Helical minibinder edits against 3-dehydroquinate dehydratase

The surface this binder covers is a mostly helical patch on 3-dehydroquinate dehydratase from Methanosarcinales. Leucines, an isoleucine, tyrosines and a histidine make it largely hydrophobic, with a few charged side chains alongside.

The target sequence: MVQIVAAIADDPLKNAIRAVHEGADMIEIRIDLLNPNIQVGSLHSLHSLLEDLKDAIELPIIVTNRMRAEGGGFAGSEEERIKILLAAIEMTDLVDIELQTESEYRDAVVGRAKENGGSVIVSHHDFSETPDRAVMRRILSDCFNSGADIAKLAVTPHSYLDALHLLEVTLDCASKSKSVCTIGMGEYGVHTRVIAPLYGSTLAYVSVGAATAPGQLSIRELKRTLAVLSCD

The starting binder, 82 residues long: SRREQIIQGAYAIGSSVIEYMMRRMGVSEEDRRAFLAEMKRRADELVASLPEDISNRELKLALFRLYLRMTREMIDRFDPNR

Backbone model:
Amino acid sequence: MVQIVAAIADDPLKNAIRAVHEGADMIEIRIDLLNPNIQVGSLHSLHSLLEDLKDAIELPIIVTNRMRAEGGGFAGSEEERIKILLAAIEMTDLVDIELQTESEYRDAVVGRAKENGGSVIVSHHDFSETPDRAVMRRILSDCFNSGADIAKLAVTPHSYLDALHLLEVTLDCASKSKSVCTIGMGEYGVHTRVIAPLYGSTLAYVSVGAATAPGQLSIRELKRTLAVLSCD
Amino acid sequence: SRREQIIQGAYAIGSSVIEYMMRRMGVSEEDRRAFLAEMKRRADELVASLPEDISNRELKLALFRLYLRMTREMIDRFDPNR
Repeated sequence: MVQIVAAIADDPLKNAIRAVHEGADMIEIRIDLLNPNIQVGSLHSLHSLLEDLKDAIELPIIVTNRMRAEGGGFAGSEEERIKILLAAIEMTDLVDIELQTESEYRDAVVGRAKENGGSVIVSHHDFSETPDRAVMRRILSDCFNSGADIAKLAVTPHSYLDALHLLEVTLDCASKSKSVCTIGMGEYGVHTRVIAPLYGSTLAYVSVGAATAPGQLSIRELKRTLAVLSCD
Repeated sequence: SRREQIIQGAYAIGSSVIEYMMRRMGVSEEDRRAFLAEMKRRADELVASLPEDISNRELKLALFRLYLRMTREMIDRFDPNR
């Protein structure tokens, strides 16, 4: 069963509450997109936000501090980015860490999350193209070998054939009982955001407030699209 | 039955996605109907070939494998950018 993840880029308490009302199953806090006072201020401000979120909503929380090379907005150094993420892990249910994060930093994040009984998403984003299927399979395998509970791959199709290749890789992982999340970004990937769950994607990302990734649908748009696709 | 619900649901979604893509490719109504009719026929043949005790998971996988194959056939036939 797919989980709808509401990705939150601003006004996190208000938008988390909205996400609950709109039917999200989880929220994702994009630390790298939050107000600079929270992002690069004291860890006290981040901890206060996470406490307020846990008091206000019952949904699982994914914490993400996206690296700049993969579309993130964090202004500080990699050391600072990871330090902030490590501090957030104990107050959240899942963490997202990029496959391409330096292995020492990535291993620390994975280890901290596992020690606290949390789950790990290891992710890779290609905003330029869709790699061939062999490369996509290798990326997903590397995510699992790095400690992922869920391997997340977001790519940019430039044709419906590109999108088909992403769905083939998705189904292949699901047939092997591997937990995967796949996302087709951009014009040729729109349908994959809706149907990847049917091919075995375990998460579906939607936006609340400001968009967090190219081509991301709002919860309302995703539900509308699913309704249209289920009608005959 | 649950088996029939899975079969009908998978076809409804699979055919809707394929028709969506065909419309964006500018495929004629006649060609869309013919392709979807073939899709239905092949789905029925697949189901008839499957064990009566197949699990719900394996039934869904078999159906969506067929629909991926048919999506490739549709792209090969109709997509100028393939």

Every structure and outcome here was computed, and none was measured.

In the starting model, the binder used its first and third helices. On helix 1, I13 and V17 covered target L198, H191 and I195, while M21, R24 and M25 gathered around target Y160. On helix 3, F64 met target L198 and Y199, and L68, T71, R72 and I75 surrounded target L164. Each design was made from, and compared with, the best so far, which I call the template.

When Q5->R was introduced into the binder, the predicted complex was tighter. Neither side chain at this helix 1 position made lasting contact with the target, so the contacts do not explain the gain. The edit was kept in the template.

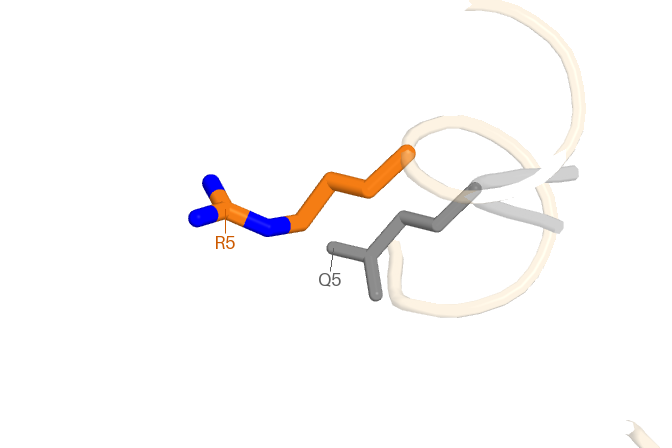
Binder Q5->R, with the old side chain gray and the new one orange; target residues, blue in the close-ups, are too distant to appear here. Throughout, dashed lines are the polar contacts of just the one model drawn; the text goes by what most predictions agree on, which may be fewer bonds.

I75->V in binder helix 3 was predicted to weaken binding greatly. Isoleucine had rested against target Y160, whereas valine only grazed Y160 and L161. Binder F64 gained a contact with target L229, but that apparently could not make up for a side chain one carbon short. The template kept I75.

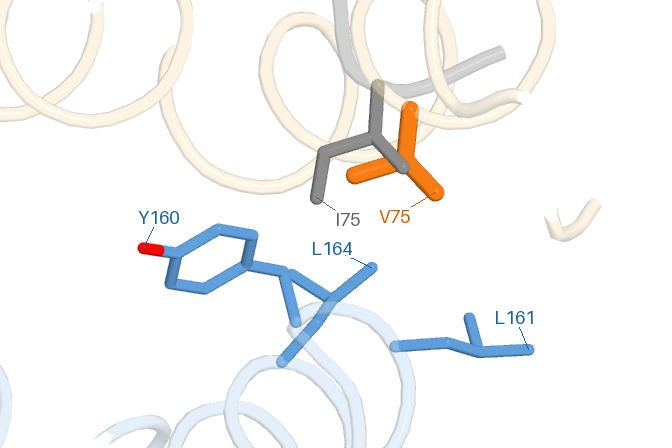
Binder I75->V beside target Y160, L161 and L164.

Following Y20->F, the binder was expected to hold the target less tightly. This helix 1 tyrosine had brushed target Y160, V190 and H191. Phenylalanine settled against V190, and binder F64 again reached target L229. The added packing does not account for the loss, though the hydroxyl may suit this partly polar spot. Y20 stayed.

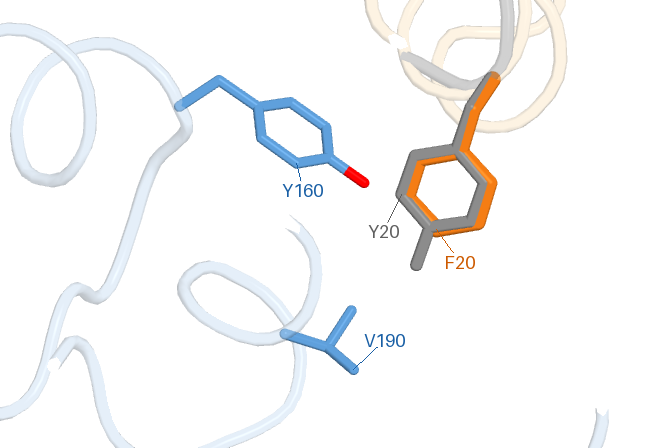
Binder Y20->F with target Y160 and V190, the old binder overlaid on the new pose.

For I75->W, the model expected binding to fall steeply. Where isoleucine had met target Y160, there was now no reliable placement to inspect. Tryptophan is probably too bulky, which, taken with the valine result, suggests a site with little tolerance in either direction. The edit was dropped.

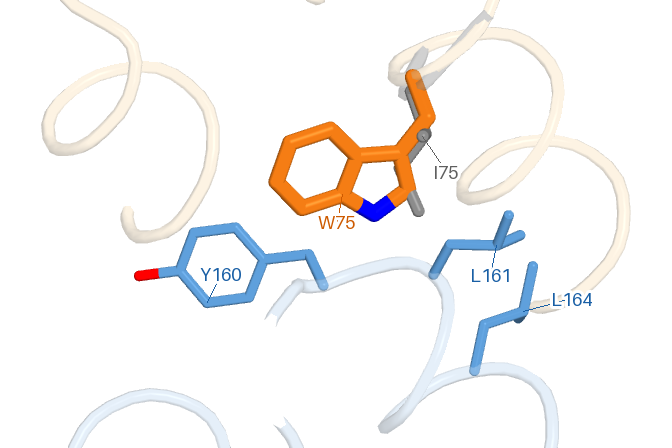
Binder I75->W overlaid on the earlier design's pose, with target Y160, L161 and L164.

With R65->E + R72->S, both in helix 3, the modelled interaction was strongly disfavoured. Binder R65 had skimmed target L171 and S175, while R72 lay across L161 and L164 despite the nearby positive charge of target R133. The new design could not be placed with confidence, and the effects of the two edits cannot be separated. Neither was kept.

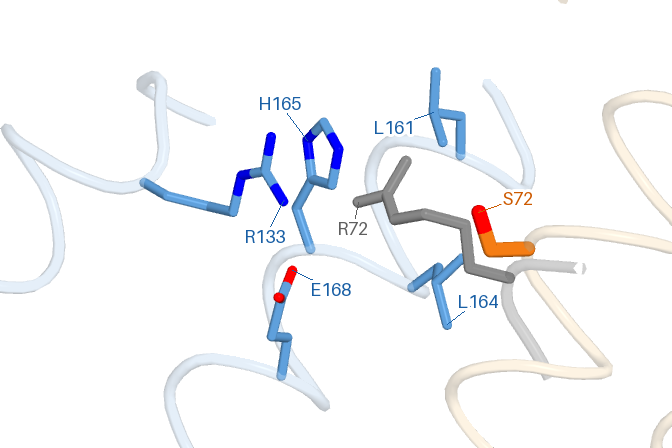
Binder R72->S with target R133, L161, L164, H165 and E168.

With M25->E, the direction of predicted binding was downward. The helix 1 methionine had leaned on target Y160, which glutamate hardly reached. A carboxylate prefers water and is presumably a poor cover for an aromatic ring. The template was unchanged.

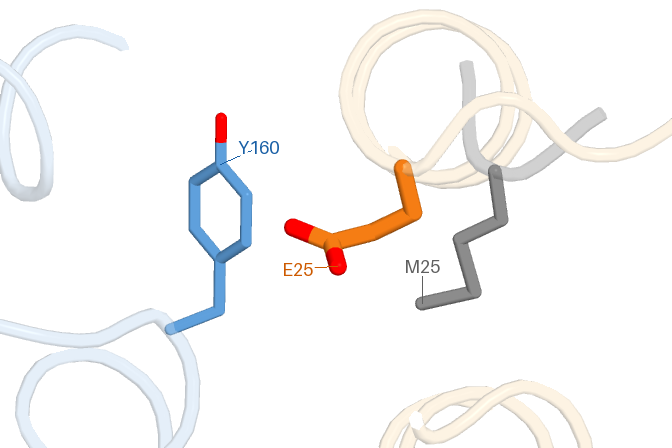
Binder M25->E next to target Y160.

When V17->R went into helix 1, the computed complex was much weaker. Valine had fitted against target H191 and I195, and the arginine design had no dependable binding position. The likely trouble was forcing a long, charged side chain into a space suited to a small nonpolar one. V17 remained.

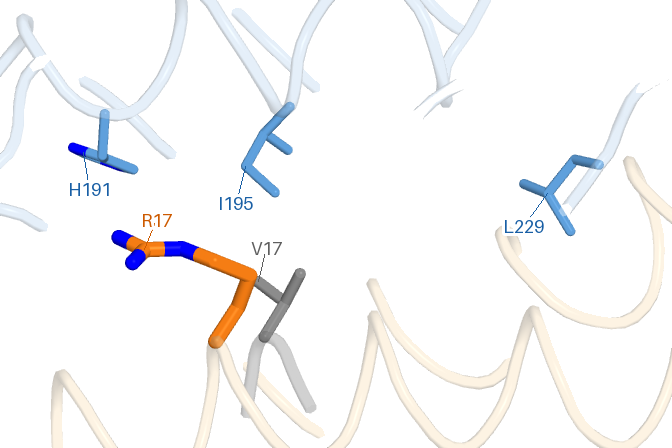
Binder V17->R with target H191, I195 and L229.

R72->I in the binder weakened predicted binding severely. Isoleucine might have relieved the repulsion from target R133 while still covering L161 and L164, yet the model found no convincing arrangement. Arginine's long, flexible stem can lie over leucines while its tip reaches polar surroundings, and neither isoleucine nor the earlier serine can do both. That may explain the result, and the template retained R72.

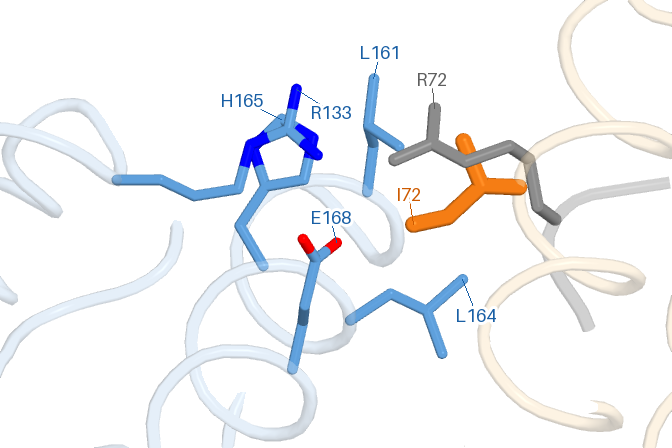
Binder R72->I with target R133, L161, L164, H165 and E168.

Following R24->Y, the binder was predicted to bind far less tightly. From helix 1, arginine had lain against target Y160, hydrogen-bonded to it and formed a salt bridge with E187. Tyrosine touched Y160, E187 and Y188 and hydrogen-bonded to E187. A neutral ring seems to have been no substitute for the charge pair and the bond to Y160, and the edit was discarded.

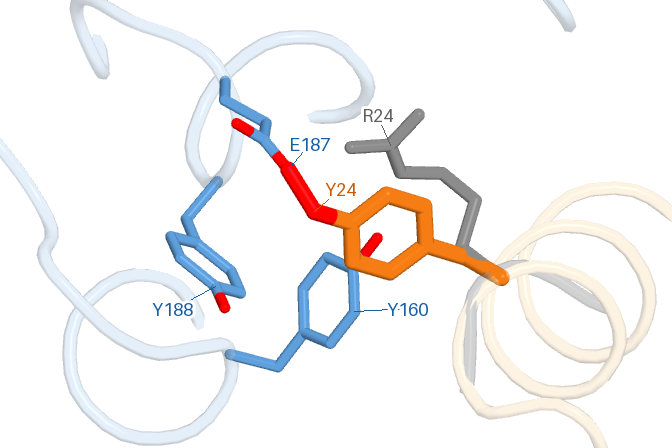
Binder R24->Y with target Y160, E187 and Y188, the old binder overlaid on the new pose.

For I13->F, the model expected binding to drop. The helix 1 isoleucine had sat on target L198. The ring spread across V194, L198, L217 and T225, and binder K60 gained packing and a backbone hydrogen bond at target L229. These contacts offer no clear reason for the decline, although making room for the ring may have carried a cost. I13 stayed.

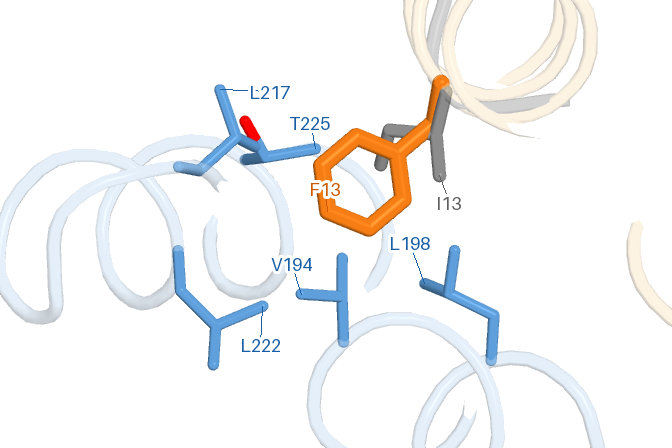
Binder I13->F with target V194, L198, L217, L222 and T225, the old binder overlaid on the new pose.

In the R57->S + I75->F design, the predicted interaction was heavily disfavoured. In the template's helix 3, R57 had hydrogen-bonded to the backbone of target A174 and I75 had contacted Y160. Afterwards the binder's placement was uncertain. Serine may be too short or phenylalanine too large, but neither was tested alone. Both were set aside.

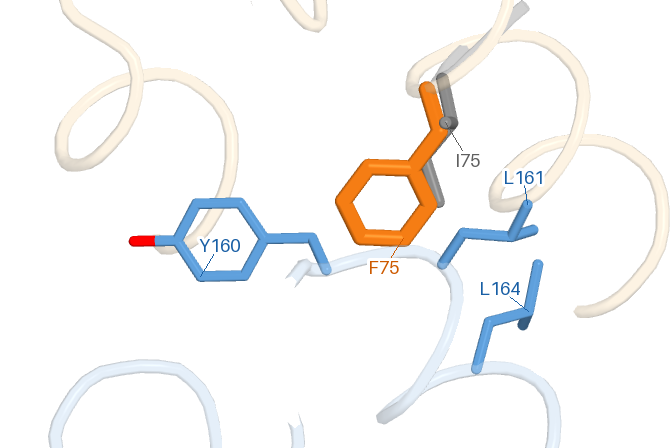
Binder I75->F with target Y160, L161 and L164.

With L61->F, predicted binding showed no clear movement either way. The helix 3 leucine had touched target L171, and phenylalanine extended that contact to A174 and S175. There seemed to be room for a ring but no reward for it, so the template kept leucine.

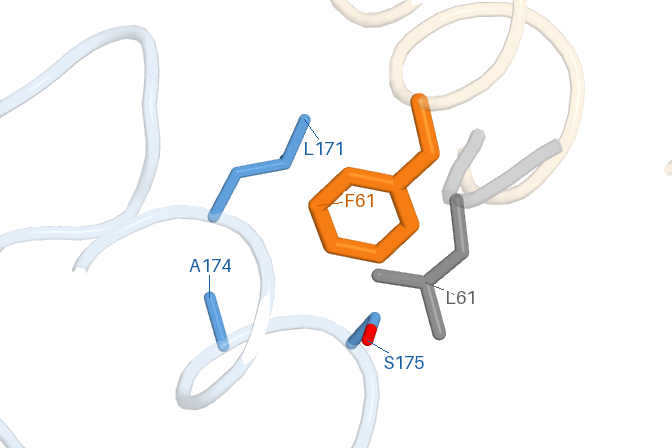
Binder L61->F with target L171, A174 and S175.

When M25->L + E73->K was introduced, the modelled complex was tighter. Leucine preserved the hydrophobic contact with target Y160, while binder position 73, on helix 3, had no persistent partner on the target before or after. Binder K60 gained a hydrogen bond to the backbone of target L229, and R72 was no longer close to target R133. Either edit could have been responsible, and both entered the template.

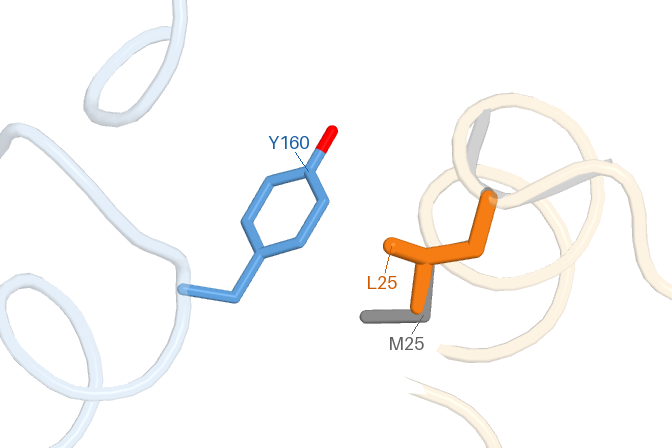
Binder M25->L with target Y160, the old binder overlaid on the new pose.

N56->P in the binder strengthened predicted binding. Neither residue engaged the target steadily, but the interface shifted. Binder A10 picked up target Y199 and L229, and R57 bonded to the backbone of target S175. Meanwhile binder Y20, F64 and L68 lost contact with target H191, L198 and Y199, respectively. Proline often suits the beginning of a helix and may have steadied helix 3. This design became the template.

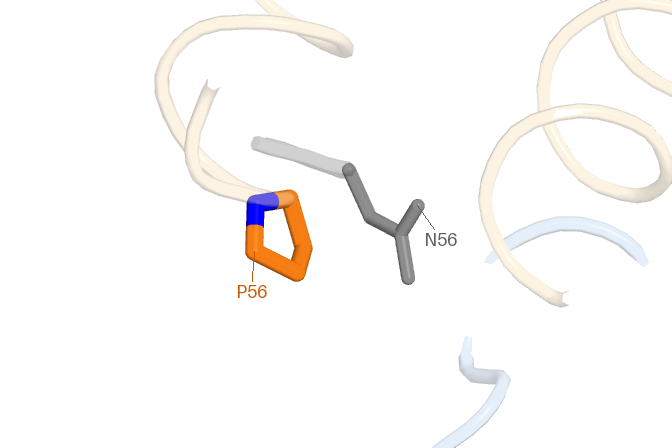
Binder N56->P, with no target residue near enough to draw.

Following Y67->K, the binder was expected to bind much more loosely. The helix 3 tyrosine had pressed against target I195, whereas lysine only grazed Y199. Binder A10 lost target Y199 and L229, L61 traded target A174 for L171, and Y20 and F64 regained target H191 and L198. A charge probably sits badly on this hydrophobic stretch, and Y67 was retained.

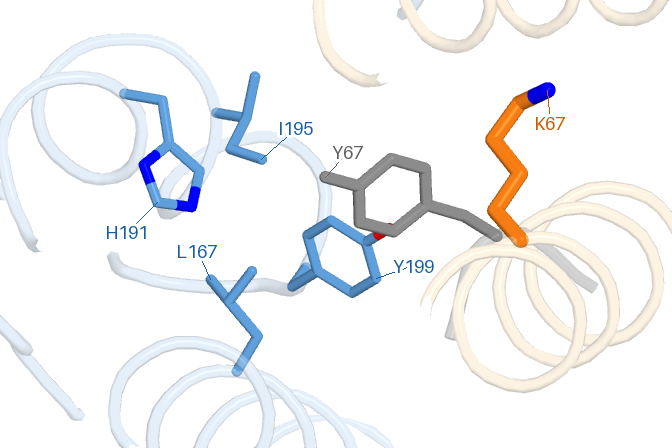
Binder Y67->K with target L167, H191, I195 and Y199.

The best design therefore carried Q5->R + M25->L + N56->P + E73->K. Its interface was confidently modelled, and it was predicted to bind far better than the starting binder.

Its sequence: SRRERIIQGAYAIGSSVIEYMMRRLGVSEEDRRAFLAEMKRRADELVASLPEDISPRELKLALFRLYLRMTRKMIDRFDPNR

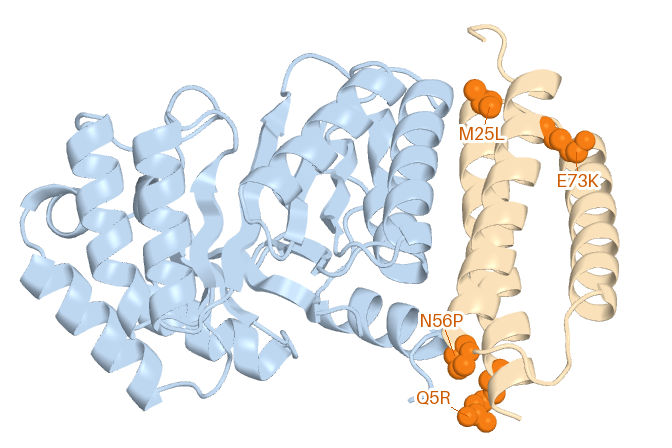
The whole final complex, with the target pale blue, the binder pale orange and side chains that differ from the start as orange spheres.

The predictions favour a binder that covers this target's hydrophobic surface with closely sized side chains. On helix 1, that means isoleucine at 13 against target L198, a small nonpolar residue at 17 against H191 and I195, tyrosine over phenylalanine at 20, and a hydrophobic residue at 25 against Y160. On helix 3, it means tyrosine at 67 against target I195 and isoleucine at 75 against Y160, L161 and L164. Binder F64 and L68 also lay in this core but were never varied.

Around the core, the predictions favour arginine at binder positions 24 and 72. In the final model these formed salt bridges with target E187 and E168, respectively, even though R72 was again near target R133. Binder R2 paired with target D232, and R57 bonded to the backbone of target A174 and S175, though neither was tested alone. Arginine at 5 and proline at 56 helped without steady target contact. The predictions argue against putting charges at 17, 25 or 67, changing the size of residue 75, and assuming that a larger ring will improve binding simply because it touches more of the target.